# Fitting a minibinder around a tryptophan

A tryptophan at the end of a helix, followed by an acidic loop, marks this site on a DUF2247 family protein from Bacillaceae.

Target sequence: MKVSLDTFKENGVKYDWKTLYAGLKLDLIKRSDIVNFAVEFLTKHPGANNQNVVQLAWGDDDLDYENLLENILKESFSQDLNFDTEAWQLEKRKWRFAVLTNLKIKYQNNFEELLNRTC

Starting minibinder, 72 residues: MSELTPEEKREYLIDLGSKASRAIARAIKEQGMSLGEAIERVIKLIKVSAPDLDPEDIATVVSLALIFLSQQ

Backbone model:
């Protein structure tokens, strides 16, 4: 299951490169959302030509998206990449919220299917 | 000091055109962009990625990208 970044935008949840990395590690983020975020970043920060961001913005299918995001986090944010730390728990909670929000909408539209599933 | 031979430049523009065509296709299919919007995005990316290209070279890359798209 992939979740759109629009879920965050529509619910006033702030997101940045850390959020994108967490989404990738959890296998919840769409590649197109990473690409689009990188394009918007280059637009808002003209002259900030981080080559990892430029590569993400091109969006090639054979890119190592995880490595590019790790480089951005190390270079720009001095971020600890240990995904089990408290800093990453906040980002993981954002994704949990987004998943639950999308499941609630999906099952509200398919109420009979929801009732037929055993927990 | 980074002058390319005419052949090397031609190959570079072709490779960039191929990359641009794939980026355009993804923008249309995955993000629902119009062709015009996707072209504008790619021009921006070319300017950032290859700031030394003049407007004629950028036009060549876009023309190649559209040719590659039409062949799919």
């Amino acid at each position: 299951m992939k979740v759109s970044l629009d879920t965050f935008k529509e619910n006033g949840v702030k997101y940045d490169w850390k959020t994108l990395y967490a989404g990738l590690k959890l296998d919840l983020i769409k590649r197109s959302d990473i690409v689009n975020f990188a394009v918007e970043f280059l637009t808002k920060h003209p002259g900030a030509n981080n080559q990892n961001v430029v590569q993400l913005a091109w969006g090639d299918d054979d890119l190592d998206y995880e490595n590019l995001l790790e480089n951005i986090l190390k270079e720009s944010f001095s971020q600890d990449l240990n995904f089990d730390t408290e800093a990453w728990q906040l980002e993981k909670r954002k994704w949990r919220f987004a998943v639950l929000t999308n499941l609630k909408i999906k099952y509200q539209n398919n109420f009979e299917e929801l009732l037929n599933r055993t927990c | 000091m980074s002058e390319l031979t005419p052949e090397e430049k031609r190959e570079y523009l072709i490779d960039l055109g191929s990359k641009a065509s794939r980026a355009i296709a993804r923008a249309i299919k995955e993000q629902g962009m119009s062709l015009g919007e996707a072209i504008e995005r790619v021009i921006k990316l070319i300017k950032v990625s290859a700031p030394d290209l003049d407007p004629e070279d950028i036009a060549t890359v876009v023309s190649l990208a559209l040719i590659f798209l039409s062949q799919q």

Every structure and effect on binding here is computed rather than measured. Each round alters the parent, the best design so far. Residues belong to the binder unless marked as the target's.

## The rim and the helix faces

Round 1. Q31, in helix 1, rests against target S32 and N36. Would Q31V leave binding unaffected?

Prediction: No, binding would rise. Valine only grazes those residues, and K19 loses its salt bridge to target D60, so the contacts do not explain the gain. V31 is carried forward.

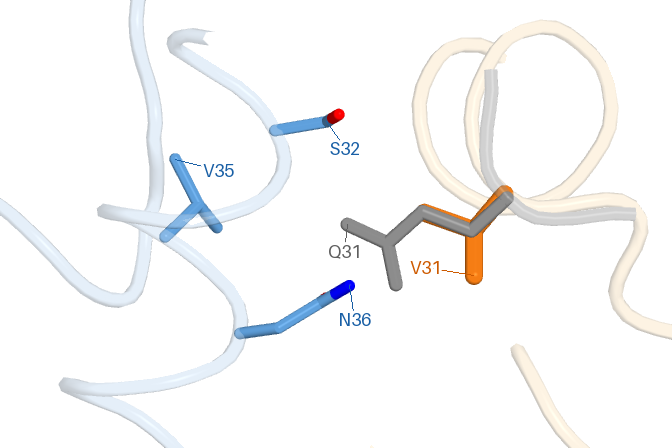
Q31V beside target S32, V35 and N36, with the old side chain gray, the new one orange and target residues blue. The close-ups each come from a single predicted structure, whose polar contacts are dashed; some don't hold up in repeat predictions, and the text doesn't count them.

Round 2. V31 grazes target S32 and N36, L45 in helix 2 lies against target A57 and W58, and A59 has no steady contact. How do V31S, L45I and A59K alter the interaction?

Prediction: It is greatly diminished. The replaced positions contact the target much as before, and R22 gains a salt bridge to target D60, but S49 loses its hydrogen bond to target W58. The fit around the tryptophan may be disturbed.

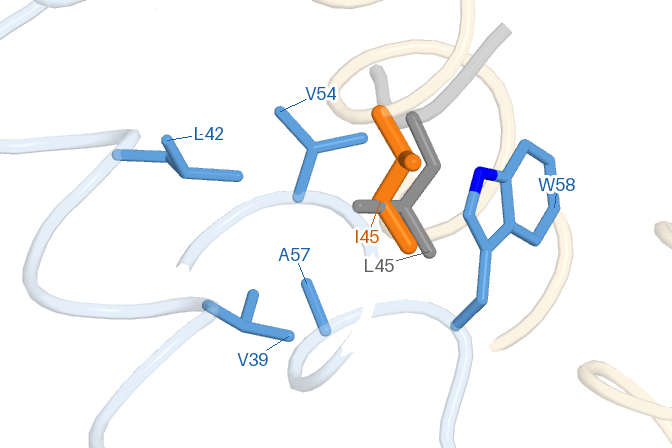
L45I among target V39, L42, A57 and W58.

Round 3. K19 leans on target W58, S49 hydrogen-bonds to it, and K44 brushes target T43. Are K19M, K44P and S49L an upgrade?

Prediction: No, a steep downgrade. No reliable binding arrangement emerges. Proline may disrupt helix 2, and leucine cannot supply serine's side-chain hydrogen bond.

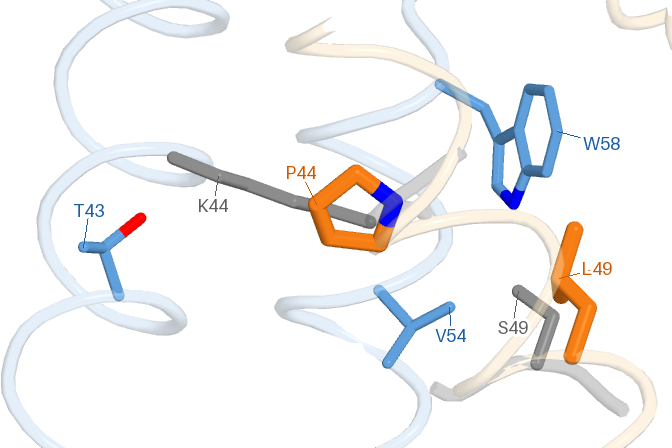
S49L and K44P, overlaid on the parent's pose, near target T43, V54 and W58.

Round 4. R26 hydrogen-bonds to the backbone of target G59, V31 grazes target S32 and N36, and R41 hydrogen-bonds to target N36 while touching target V39. Are R26K, V31N and R41W harmful or helpful?

Prediction: Very harmful. The binder cannot be placed with confidence, perhaps because both arginines' hydrogen bonds are given up together.

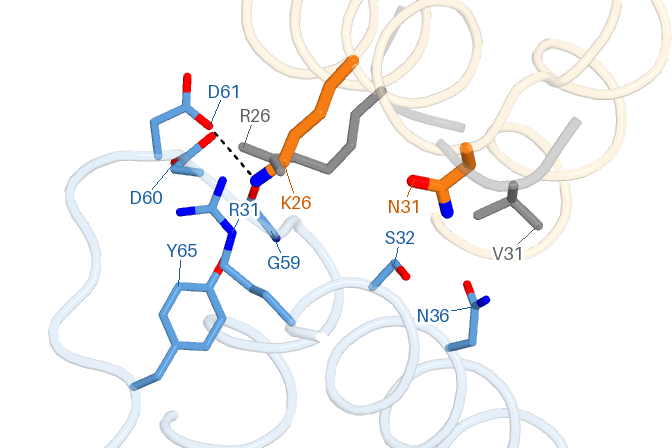
R26K and V31N near target S32, N36, G59 and D60.

## The edges of helices 1 and 2

Round 5. S18 has no steady contact, E30 skims target S32, and V48 skims target N49 and V54. Would S18G, E30D and V48A leave binding unaffected?

Prediction: No, binding would drop sharply. D30 settles against target S32, and little else changes. Glycine could loosen helix 1, but the contacts offer no clear cause.

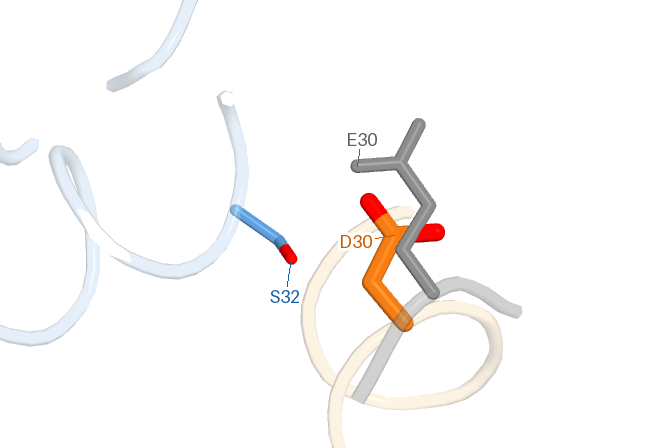
E30D beside target S32.

Round 6. V48 lightly touches target N49 and V54. How does V48A alone alter the interaction?

Prediction: It is greatly diminished. Alanine brushes both residues and target Q51, while R22 gains a salt bridge to target D60. In this parent, valine's bulk may matter more than its faint contacts suggest.

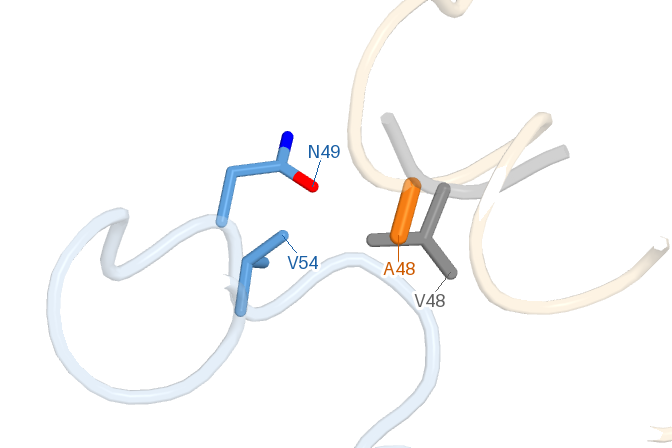
V48A beside target N49 and V54.

## Around target W58

Round 7. A23 and L45 lie against target W58, L45 also meets target A57, and S49 hydrogen-bonds to the tryptophan. Are A23L, L45V and S49Y an upgrade?

Prediction: No, a large downgrade. The binder's placement becomes uncertain. Bigger side chains at 23 and 49 plausibly crowd the ring's space.

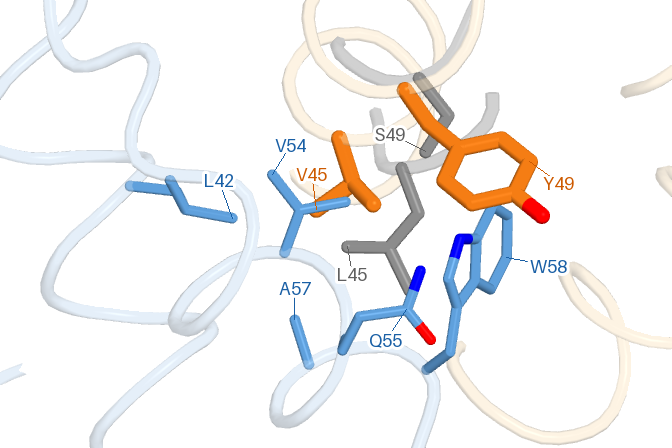
L45V and S49Y near target L42, V54, A57 and W58.

Round 8. L45 rests on target A57 and W58. Is L45I alone harmful or helpful?

Prediction: Very harmful. Isoleucine keeps both partners, but target W58 loses its contact with L16 and its hydrogen bond with S49. Branching nearer the backbone may fit poorly among this parent's side chains.

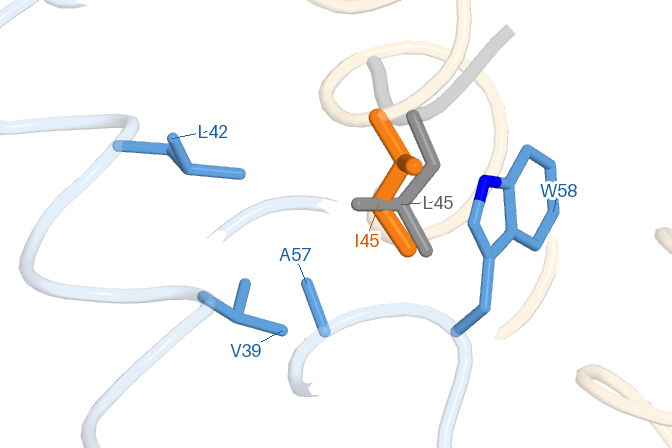
L45I beside target V39, L42, A57 and W58.

Round 9. V31 grazes target S32 and N36, loop residue M33 has no steady contact, and L45 meets target A57 and W58. Would V31N, M33E and L45I leave binding unaffected?

Prediction: No, binding would drop. The same L16 and S49 contacts disappear. However, N31 hydrogen-bonds to target N36, R22 pairs with target D60, V48 meets target L42 and S49 meets target V54, which may partly compensate.

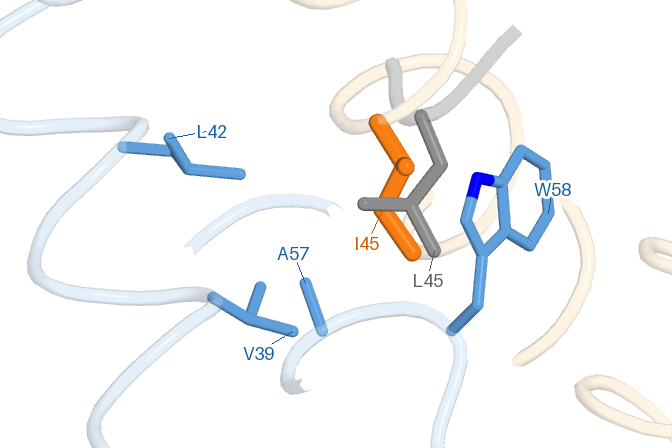
L45I with target V39, L42, A57 and W58.

## Near target S32 and T43

Round 10. E30 skims target S32, K44 skims target T43, and K47 has no steady partner. How do E30N, K44V and K47R alter the interaction?

Prediction: It is enhanced. Contacts at these positions stay faint or absent, while K19 regains its salt bridge to target D60. The benefit may be indirect, and no single replacement can be credited. All three join V31 in the parent.

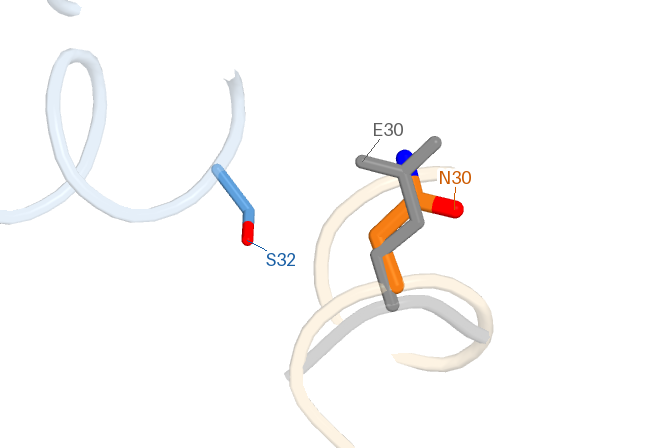
E30N beside target S32.

## The central patch and its borders

Round 11. A23 touches target W58, R41 engages target N36 and V39, and L45 meets target A57 and W58. Are A23N, R41L and L45M an upgrade?

Prediction: No, a large downgrade. The binder shifts: N23 hydrogen-bonds to the backbone of target W58, L41 moves to target L42, and M45 adds target V54. These gains apparently cannot offset losing R26's links to target G59 and D60 and R41's bond to target N36.

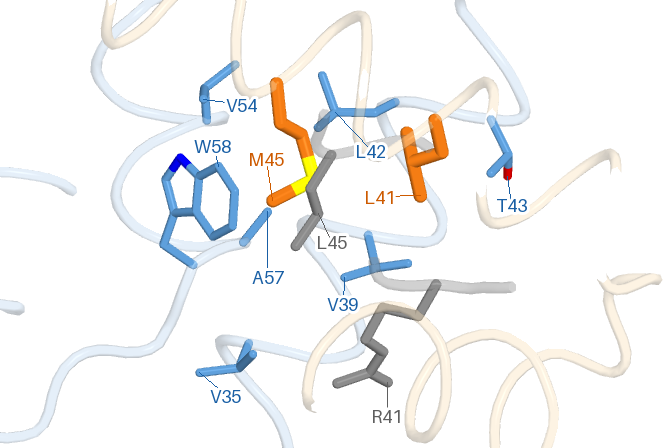
L45M and R41L among target V39, L42, V54 and W58.

Round 12. V31 grazes target S32 and N36, R41 engages target N36 and V39, and L45 rests on target A57 and W58. Are V31N, R41M and L45I harmful or helpful?

Prediction: Very harmful. M41 still touches target V39, and V44 and V48 reach target L42, but the hydrogen bonds from positions 41 and 49 vanish. Extra nonpolar contact seems a poor substitute here.

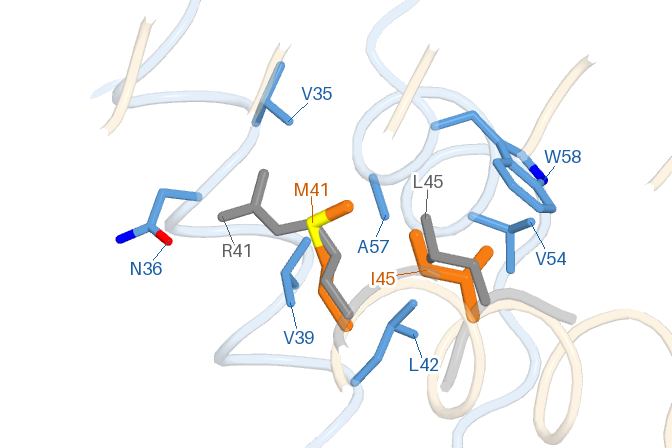
L45I and R41M among target N36, V39, A57 and W58.

Round 13. I46 presses against target W58. Would I46L leave binding unaffected?

Prediction: No, binding would drop sharply. Leucine still touches the tryptophan, but L16's packing and S49's hydrogen bond with it are lost, as is K19's salt bridge. Since the two side chains are isomers, shape is the likely cause.

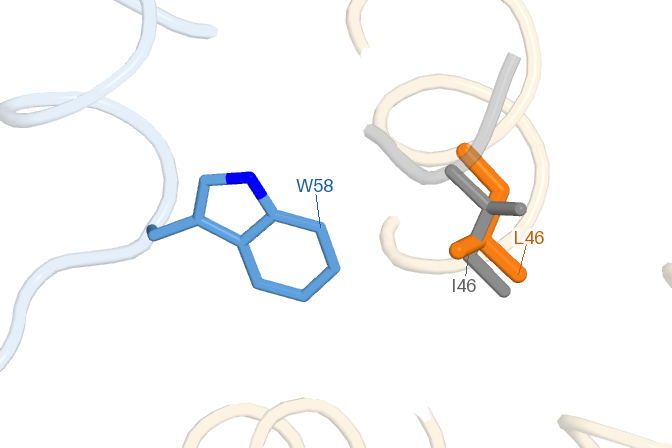
I46L beside target W58.

Round 14. K29, in helix 1, has no steady target contact. How does K29R alter the interaction?

Prediction: It is essentially unaltered. Arginine keeps the charge and also finds no partner, which probably explains the tie. The parent keeps K29.

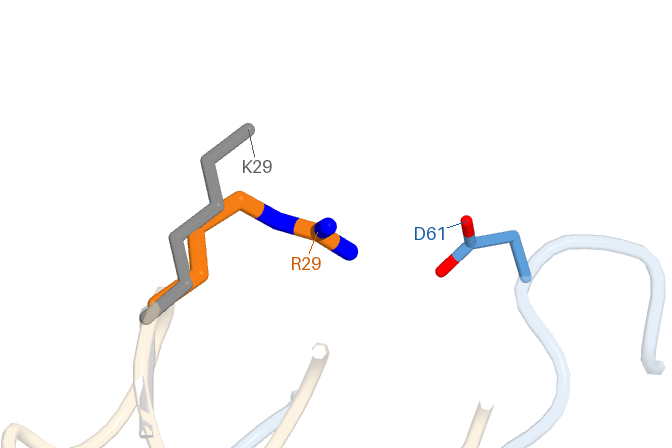
K29R with target D61.

Round 15. A23 touches target W58, R26 bonds with target W58, G59 and D60, and L45 meets target A57 and W58. Are A23F, R26I and L45F an upgrade?

Prediction: No, a severe downgrade. The binder moves. F23 spreads from target V39 to W58, I26 meets target N36 and V39, and F45 meets target L42, N49 and V54. R41 loses its contacts, and D15 nears the like-charged target D60. Added bulk and lost polar anchors probably force a poorer arrangement.

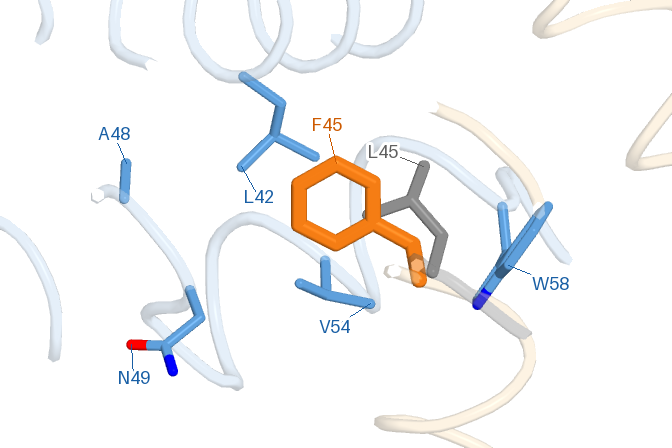
L45F, with the parent overlaid, near target L42, N49, V54 and W58.

Round 16. V31 grazes target S32 and N36, L45 rests on target A57 and W58, and V48 skims target N49 and V54. Are V31S, L45I and V48A harmful or helpful?

Prediction: Helpful. S31 hydrogen-bonds to target N36, I45 adds target V39, and V44 and A48 settle on target L42, although S49 loses its hydrogen bond. L45I and V48A each hurt an earlier parent alone, so they may suit each other, or depend on S31 or the round 10 replacements. All three are kept.

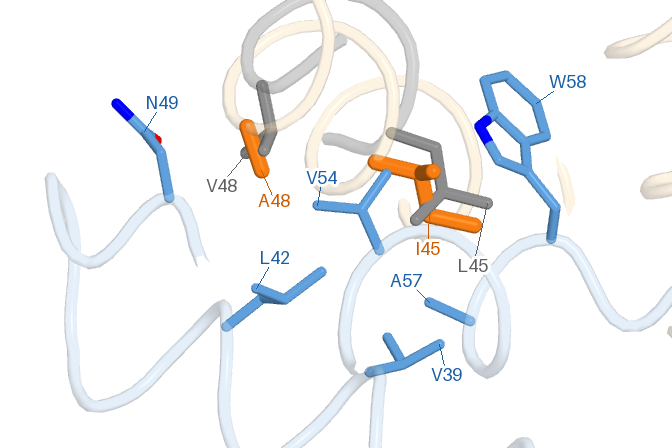
L45I and V48A among target V39, L42, A57 and W58.

## The whole interface

The best design comes from round 16 and carries E30N, Q31S, K44V, L45I, K47R and V48A. It is predicted to bind far better than the start, with a confidently modelled interface.

Final sequence: MSELTPEEKREYLIDLGSKASRAIARAIKNSGMSLGEAIERVIVIIRASAPDLDPEDIATVVSLALIFLSQQ

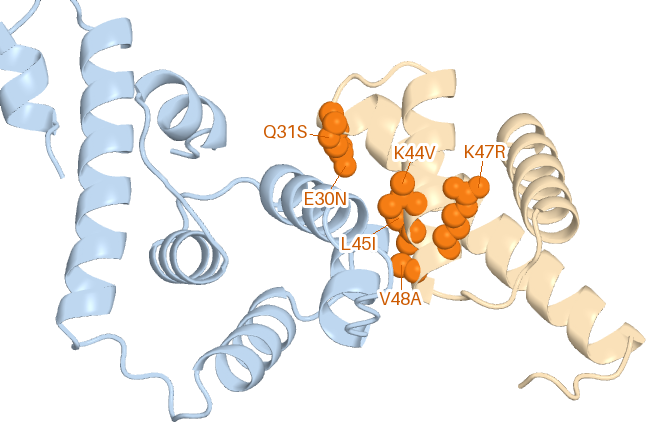
The final complex, with the target pale blue, the binder pale orange and side chains that differ from the start as orange spheres.

The predictions favor surrounding target W58 with L16, the aliphatic stem of K19, a small A23, and branched nonpolar side chains at 45 and 46. Isoleucine beats leucine at 46, while the choice at 45 depends on the other residues. They also favor positive K19 and R26 facing target D60, R26 bonding to the nearby target backbone, and S31 and R41 hydrogen-bonding to target N36. Compact nonpolar residues at 44 and 48 cover target L42.

The predictions disfavor combinations that enlarge 23 or 49, remove arginine from 26 or 41, or put proline in helix 2. They also suggest retesting conservative replacements together, since one that hurts alone can belong to a better design.